The target was peptide methionine sulfoxide reductase MsrA from Halobacteria.

Target sequence: MARSDRERTDSSPLEREIPPDETETATFGMGCFWGPDARFGAMKGVVRTRVGYAGGTKPNPSYYSLGDHTEVVQVEYDSDELTYDDLLEVFWENHSWTSTGKRQYRGVVLAHDEAQYEAAERRRAALEERTGRSAMTEVERLEDVTLAEEYHQKYELRSTPVVGDELAAEYGEGFVDSTTVARLNGFVAGHGEPAHRDEVLATLELPPSVLSELRRRF

Starting minibinder: QELEIILSSNLMVILRQAIAKRRELLERAAAGDDSEETREDFETFLTGFEMFIKMVIRNAERRQQ

The predicted pose of the binder on its target:
């Protein structure tokens, strides 16, 4: 079945890819959300990431007034390239599932629908059976997510000297939701295969100083 | 100038937010606020500031490489 071509928007020189028409979203708590924002952002097939607060009851949470919420990453992904189970594998491999700590940093899957809930439950049960250990990680149904403050979004990239300020200026309001920015956030944090990093950089029309600094940081 | 190389504008925003929040929490404590919410907010503040400091140190170390 031929897909209609998505018309290219007038993009900044930093955004070269047309996003897919269909995406799905997964939501995970797995410690401080700066890390998973970068980890998932570097994955081929991830379209965008956002970090926020979820799983609690306090209205209008914020970073310094969090209440009973958990720091979460939301991962929007191309379901033709990645499966929810692919994301669950990354989730389980990249948090401490045998212990609990502060609710702010707990391991949790917040399922968007029953299919996600059941898949997460099956994966947890299989892990427990295989290891003989109890998983302290929770599986819950997602209710609401409050988006975290902008300075938390793409934290690794934003906090990279020179590059962060330059890219935020170049992308403007599109910075947080850009697929390319999600990749660069992950790459500066040490994620991503060298070939994938090269592919992404080759598609960018960036000032030479920014490209040079990005290469230094990878 | 050295500080500007280590701290991005984003890290400067975080620092300003931390200074403002520290002042607010100290004022709440001085006013006798001994609530669980205030104690939790202090703990969240301290955790967040530690993360900020780790990032500053990491940026300083990476600049020297």
């Amino acid at each position: 079945m031929a897909r209609s071509d998505r018309e290219r928007t007038d993009s900044s020189p930093l955004e070269r890819e047309i996003p897919p028409d269909e995406t799905e979203t997964a939501t995970f708590g797995m410690g401080c959300f700066w890390g998973p924002d970068a980890r998932f952002g570097a994955m081929k097939g991830v379209v965008r990431t956002r970090v926020g607060y979820a799983g609690g009851t306090k209205p209008n949470p914020s970073y310094y007034s969090l209440g009973d919420h958990t720091e979460v990453v939301q991962v929007e992904y191309d379901s033709d390239e990645l499966t929810y189970d692919d994301l669950l594998e990354v989730f389980w491999e990249n948090h401490s599932w045998t212990s609990t700590g502060k609710r702010q940093y707990r391991g949790v899957v917040l399922a968007h629908d029953e299919a996600q809930y059941e898949a997460a439950e099956r994966r947890r049960a299989a892990l427990e059976e295989r290891t003989g250990r109890s998983a302290m990680t929770e599986v819950e149904r997602l209710e609401d997510v409050t988006l975290a403050e902008e300075y938390h979004q793409k934290y690794e990239l934003r906090s990279t000297p020179v590059v962060g300020d330059e890219l935020a200026a170049e992308y403007g309001e599109g910075f947080v939701d850009s697929t390319t920015v999600a990749r660069l956030n992950g790459f500066v944090a040490g994620h991503g295969e060298p070939a994938h990093r090269d592919e992404v950089l080759a598609t960018l029309e960036l000032p030479p100083s920014v490209l040079s600094e990005l290469r230094r940081r990878f | 100038q050295e500080l500007e190389i280590i701290l991005s504008s984003n890290l400067m925003v975080i620092l300003r937010q931390a200074i403002a929040k520290r002042r607010e929490l100290l004022e709440r404590a001085a006013a006798g606020d001994d609530s669980e919410e205030t104690r939790e907010d202090f703990e969240t503040f301290l955790t967040g500031f530690e993360m900020f400091i780790k990032m500053v140190i990491r940026n300083a170390e990476r600049r020297q490489q």

Every structure and outcome here reflects a computed prediction of the interface, not a lab measurement.

## Candidate 1: Q17->P, E37->L, F52->L

Mutating the binder with Q17->P, E37->L and F52->L put it behind the starting design in the prediction. Q17 had rested against target Y151, E37 had formed a salt bridge with target K58, and F52 had grazed target Y155. The candidate could not be placed reliably, so its contacts were unknown. Proline may have disrupted the first helix, but no mutation was tested alone.

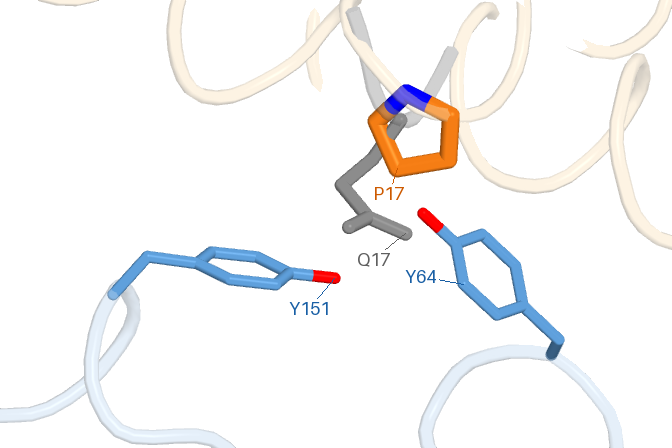
Q17->P near target Y64 and Y151, with the old side chain gray, the new one orange and target residues blue. Throughout, dashed lines are the polar contacts of just the one model drawn; only those that persist from model to model count as bonds in the text.

## Candidate 2: M51->Y

M51->Y came out level with the start, which remained the running best. In the binder's second helix, tyrosine lay against target C32 and W34 just as methionine had, suggesting that this patch had room for a ring. Binder E43 lost its salt bridge to target K102 at no evident cost.

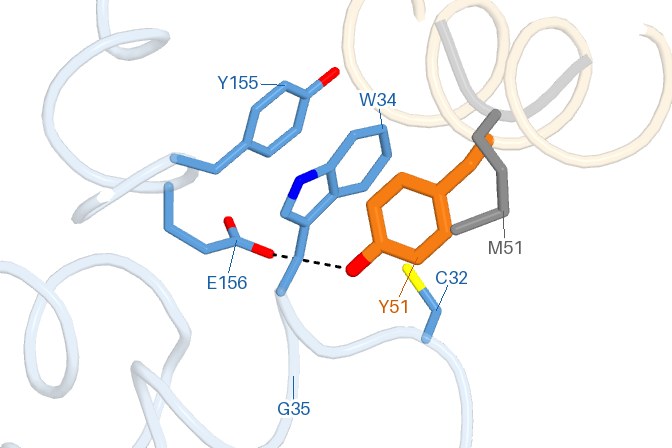
M51->Y among target C32, W34, Y155 and E156.

## Candidate 3: R63->E

R63->E came out far ahead in the prediction and became the running best. The arginine, near the end of the second helix, had made no stable contact with the target. Glutamate sat against target P161 and formed salt bridges with target R216 and R217, despite the nearby negative charge of target E213.

The charge reversal probably helped by taking a positive side chain away from those arginines and supplying one that could settle beside them. Contacts shifted farther off too: the backbone of binder G48 gained a hydrogen bond to target Y63.

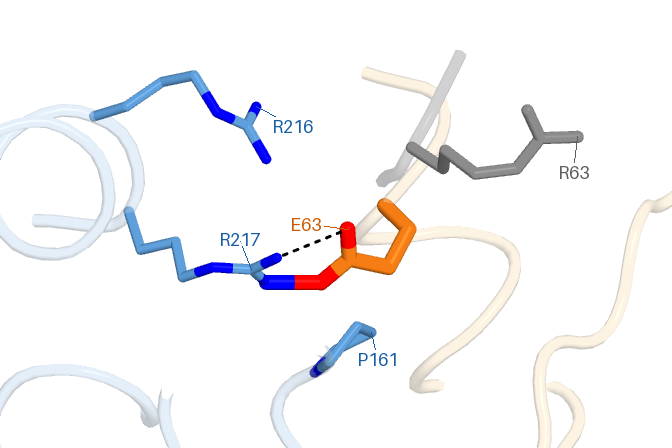
R63->E beside target P161, R216 and R217.

## Candidate 4: F45->Q

With F45->Q, the design fell behind the running best. Both side chains reached from the second helix to target Y64, but a polar amide may have covered that ring less well than phenylalanine did. The hydrogen bond from binder G48 to target Y63 also disappeared, as did contacts from binder T47 to target K102 and binder F52 to target W34.

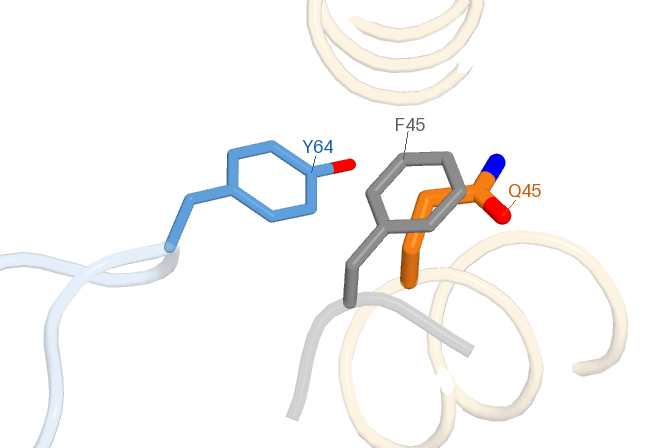
F45->Q next to target Y64.

## Candidate 5: E43->R, F45->H, M55->S

Together, the second-helix mutations E43->R, F45->H and M55->S finished even with the running best and were not kept. Arginine gave up E43's salt bridge to target K102, while histidine kept a ring against target Y64. Serine preserved methionine's contacts with target W34 and Y155 and added a hydrogen bond to the latter. Each change may have been harmless, or gains and losses may have cancelled.

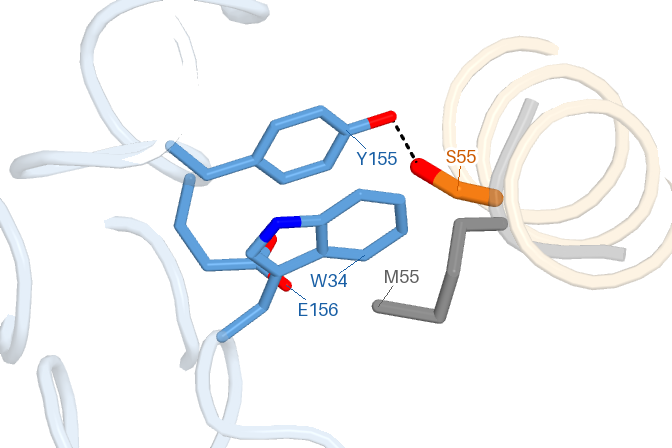
M55->S with target W34, Y155 and E156.

## Candidate 6: S8->D, V56->E, E63->V

The prediction was about the same with S8->D, V56->E and E63->V, so the running best stood. In the binder's opening loop, S8 had hydrogen-bonded to the backbone of target R158, whereas aspartate only brushed target D165. Binder position 56 skimmed target Y155 before and after.

Valine at 63 lost the salt bridges to target R216 and R217 but still touched target P161. The earlier gain there may therefore have owed more to removing arginine or contacting P161 than to charge pairing, though the accompanying mutations left this uncertain.

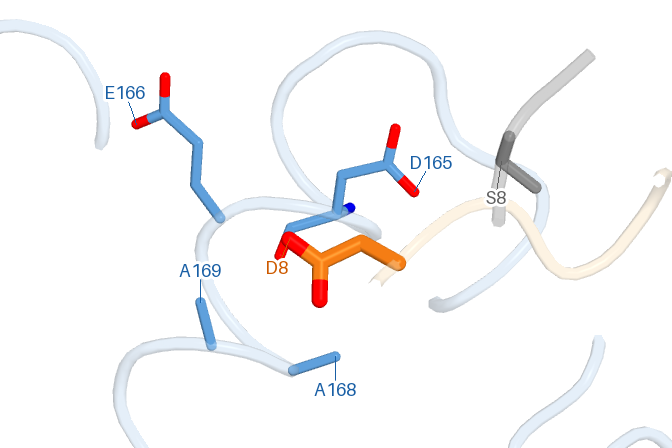
S8->D near target D165, E166, A168 and A169, with the old binder laid onto the new pose.

## Candidate 7: A18->L, G48->N, N59->Q

A18->L, G48->N and N59->Q moved the design ahead in the prediction, and all were carried forward. Glycine at 48 had offered only a backbone hydrogen bond to target Y63. Asparagine nestled against that tyrosine, hydrogen-bonded to its backbone and made another hydrogen bond to target Q104.

In the first helix, leucine kept alanine's contact with target Y64 using a larger nonpolar side chain, while binder F45 lost touch with that ring. Position 59 stayed at the fringe, and binder E37 regained its salt bridge to target K58. The asparagine's bonds were a plausible source of the gain, but the credit belonged to the set.

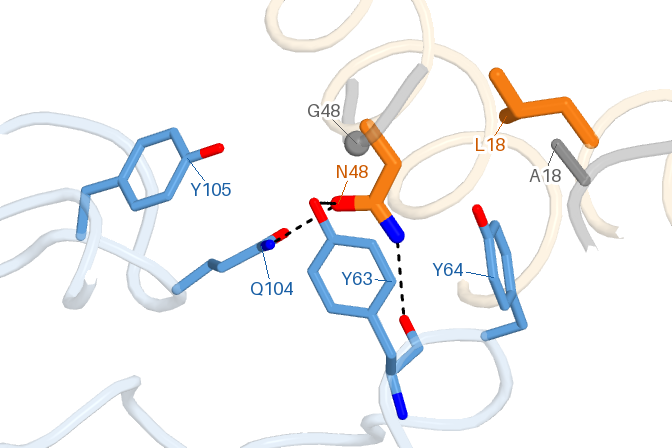
G48->N and A18->L with target Y63, Y64, Q104 and Y105.

## Candidate 8: Q17->R

Q17->R tied with the new running best and was set aside. Glutamine had touched target Y64 and Y151 from the first helix, while arginine reached only Y64. Binder E63 also lost its salt bridge to target R217, another hint that this pairing was dispensable.

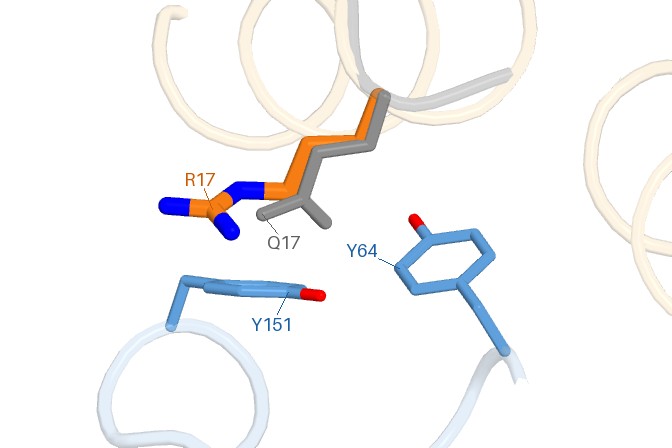
Q17->R alongside target Y64 and Y151.

## Candidate 9: N48->I, M51->E, Q59->R

The candidate carrying N48->I, M51->E and Q59->R came out far behind. Isoleucine touched target Y63 and Y64, but its side chain could not replace asparagine's hydrogen bonds. Glutamate at 51 kept contact with target Y105 and let go of target C32 and W34. Arginine at 59, previously a marginal position, gained a salt bridge with target E156.

Either the lost hydrogen bonds or a charge beside a nonpolar patch could have caused the drop, and this candidate could not separate them.

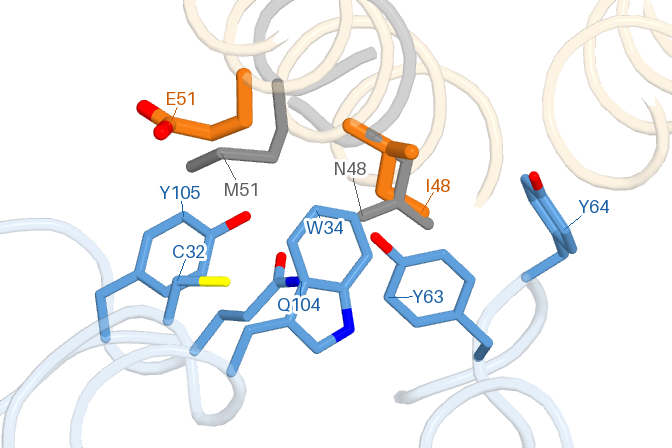
N48->I and M51->E among target C32, W34, Y63, Y64, Q104 and Y105.

## Candidate 10: S9->E

S9->E made no real difference to the prediction and was not adopted. At the start of the first helix, serine and glutamate each made only glancing contact with target D165, perhaps too little for the like charges to matter.

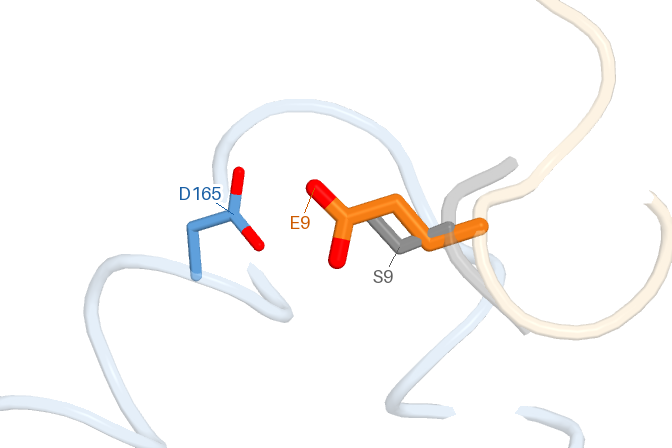
S9->E near target D165.

## Candidate 11: N48->P

N48->P landed far behind the running best. Asparagine had linked the binder to target Y63 and Q104, and with proline no dependable arrangement of the complex emerged. Proline lacks both the side-chain amide and the backbone NH used to hold a helix together, so it probably removed those links and distorted the second helix as well.

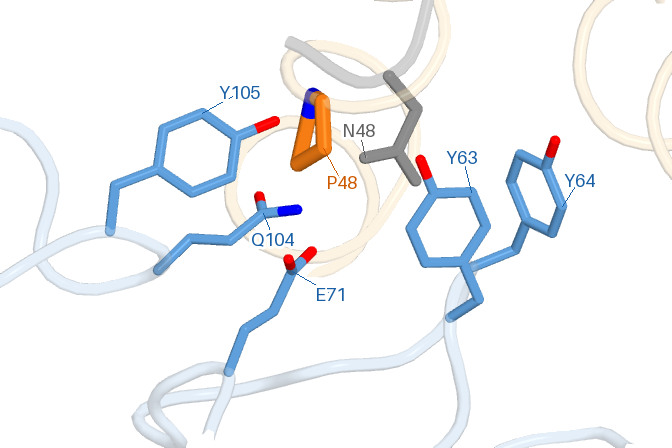
N48->P laid onto the earlier design's pose, with target Y63, Y64, E71, Q104 and Y105.

## Candidate 12: L11->D

L11->D came out ahead in the prediction and took over as the running best. Leucine, early in the first helix, had hardly reached target Y155. Aspartate formed a hydrogen bond with it, and the other contacts held. A tyrosine hydroxyl is a good donor for a carboxylate, so the gain likely came from replacing an underused nonpolar side chain with a specific polar partner.

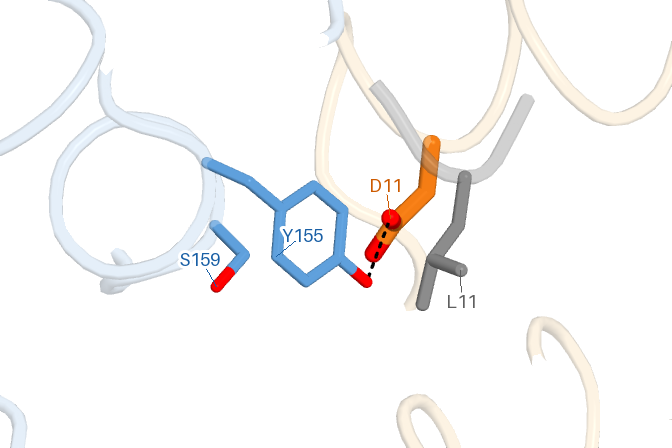
L11->D beside target Y155 and S159.

## Candidate 13: R62->K

R62->K drew level with the running best, and arginine stayed. Late in the second helix, arginine had formed a salt bridge with target E156, while lysine hydrogen-bonded to the backbone of target V188. One polar interaction apparently stood in for the other.

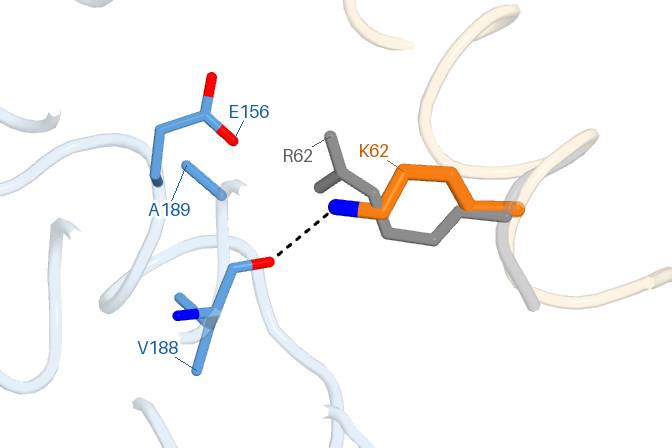
R62->K with target E156, V188 and A189.

## Candidate 14: T47->F

The prediction placed T47->F behind the running best. Phenylalanine retained threonine's contacts with target K102 and Y105 and added target Q104. One helical turn away, however, binder M51 lost contact with target W34. The bulky ring may have kept that stretch of helix from seating as closely.

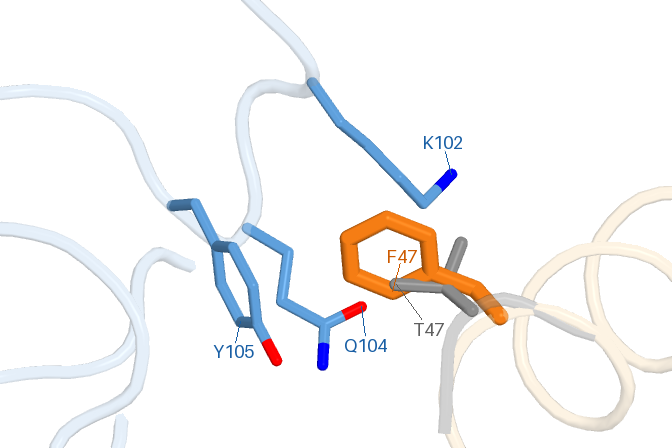
T47->F next to target K102, Q104 and Y105.

## Candidate 15: N48->Q

N48->Q came out behind. Like asparagine, glutamine touched target Y63 and hydrogen-bonded to its backbone. It also reached target Y64, but the bond to target Q104 was gone. Elsewhere, binder E37 lost its salt bridge to target K58, and binder Q17 gained a hydrogen bond to target Y151. Since glutamine carries the same amide one carbon farther out, the result suggested that reach mattered here.

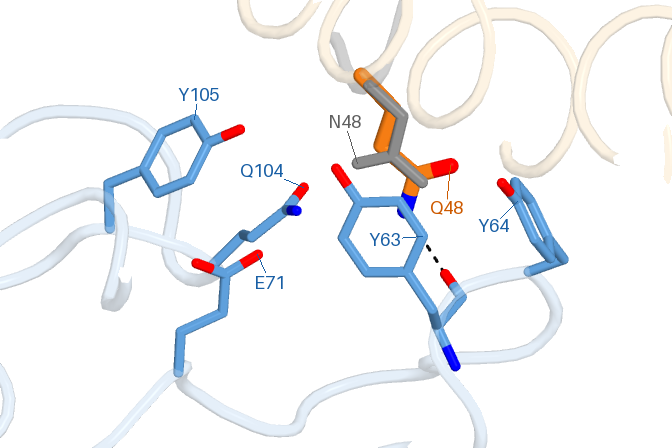
N48->Q among target Y63, Y64, E71, Q104 and Y105.

## Candidate 16: M51->L

M51->L ended on a par with the running best and was not retained. Leucine lost methionine's contact with target Y105 but stayed against target C32 and W34, as tyrosine had earlier. Covering that pair seemed to matter more than the exact side chain, although new links from binder Q17 to target Y151 and binder E63 to target R216 may have compensated.

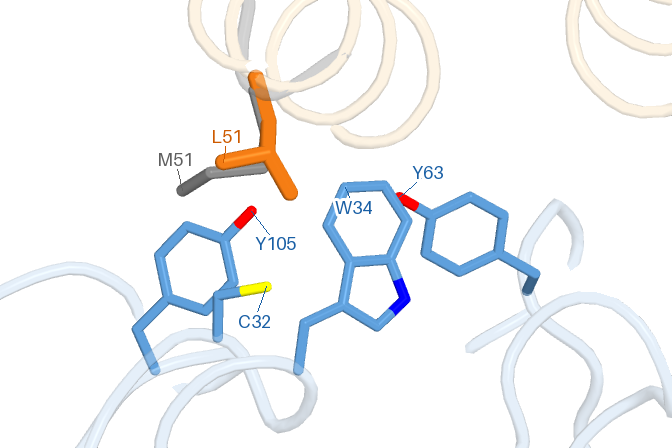
M51->L with target C32, W34, Y63 and Y105.

## Candidate 17: Q17->N, E37->D, N48->Q

Combining Q17->N, E37->D and N48->Q left the design behind in the prediction. The shorter side chain at 17 kept target Y64 but lost target Y151, and aspartate at 37 no longer paired with target K58. Glutamine at 48 again missed target Q104. Binder M51 also parted from target W34, and binder R58 from target E156. N48->Q had fallen behind alone, so it could have accounted for this result.

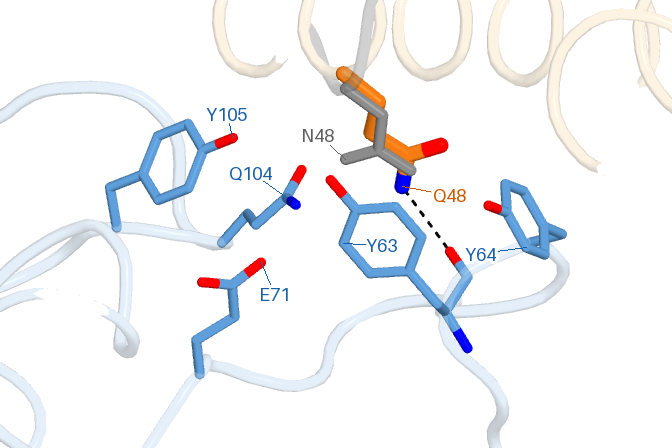
N48->Q in this combination, near target Y63, Y64, E71, Q104 and Y105.

## The resulting design

Candidate 12 was the best overall and came out far ahead of the start, with a confidently predicted interface. It carried L11->D, A18->L, G48->N, N59->Q and R63->E.

Final sequence: QELEIILSSNDMVILRQLIAKRRELLERAAAGDDSEETREDFETFLTNFEMFIKMVIRQAEREQQ

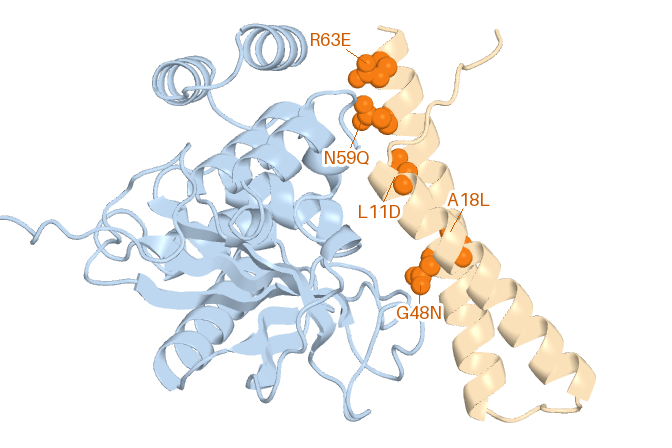
The whole final complex, with the target pale blue, the binder pale orange and side chains that differ from the start as orange spheres.

## What this target wanted

The predictions favored a binder that covered the target's aromatic residues and placed hydrogen bonds among them. On the first helix, binder I14 lay against target W34, Y151 and Y155, while binder Q17, L18 and K21 gathered around target Y64. At binder position 11, an aspartate bonding to target Y155 was preferred to leucine.

On the second helix, the favored residue at 48 was asparagine, which reached both the backbone of target Y63 and target Q104. Binder position 51 suited an uncharged, largely nonpolar side chain over target C32 and W34, whether methionine, leucine or tyrosine. At binder position 63, glutamate was strongly favored over arginine, though valine held level in a combination. Binder positions 9, 17 and 62 each tolerated another polar residue.

The predictions argued against glutamine or proline at binder position 48, a bulky ring at 47 and, while it faced target Y64, glutamine at 45. Proline at 17, isoleucine at 48 and glutamate at 51 also looked worth avoiding, but each fell behind only alongside other mutations.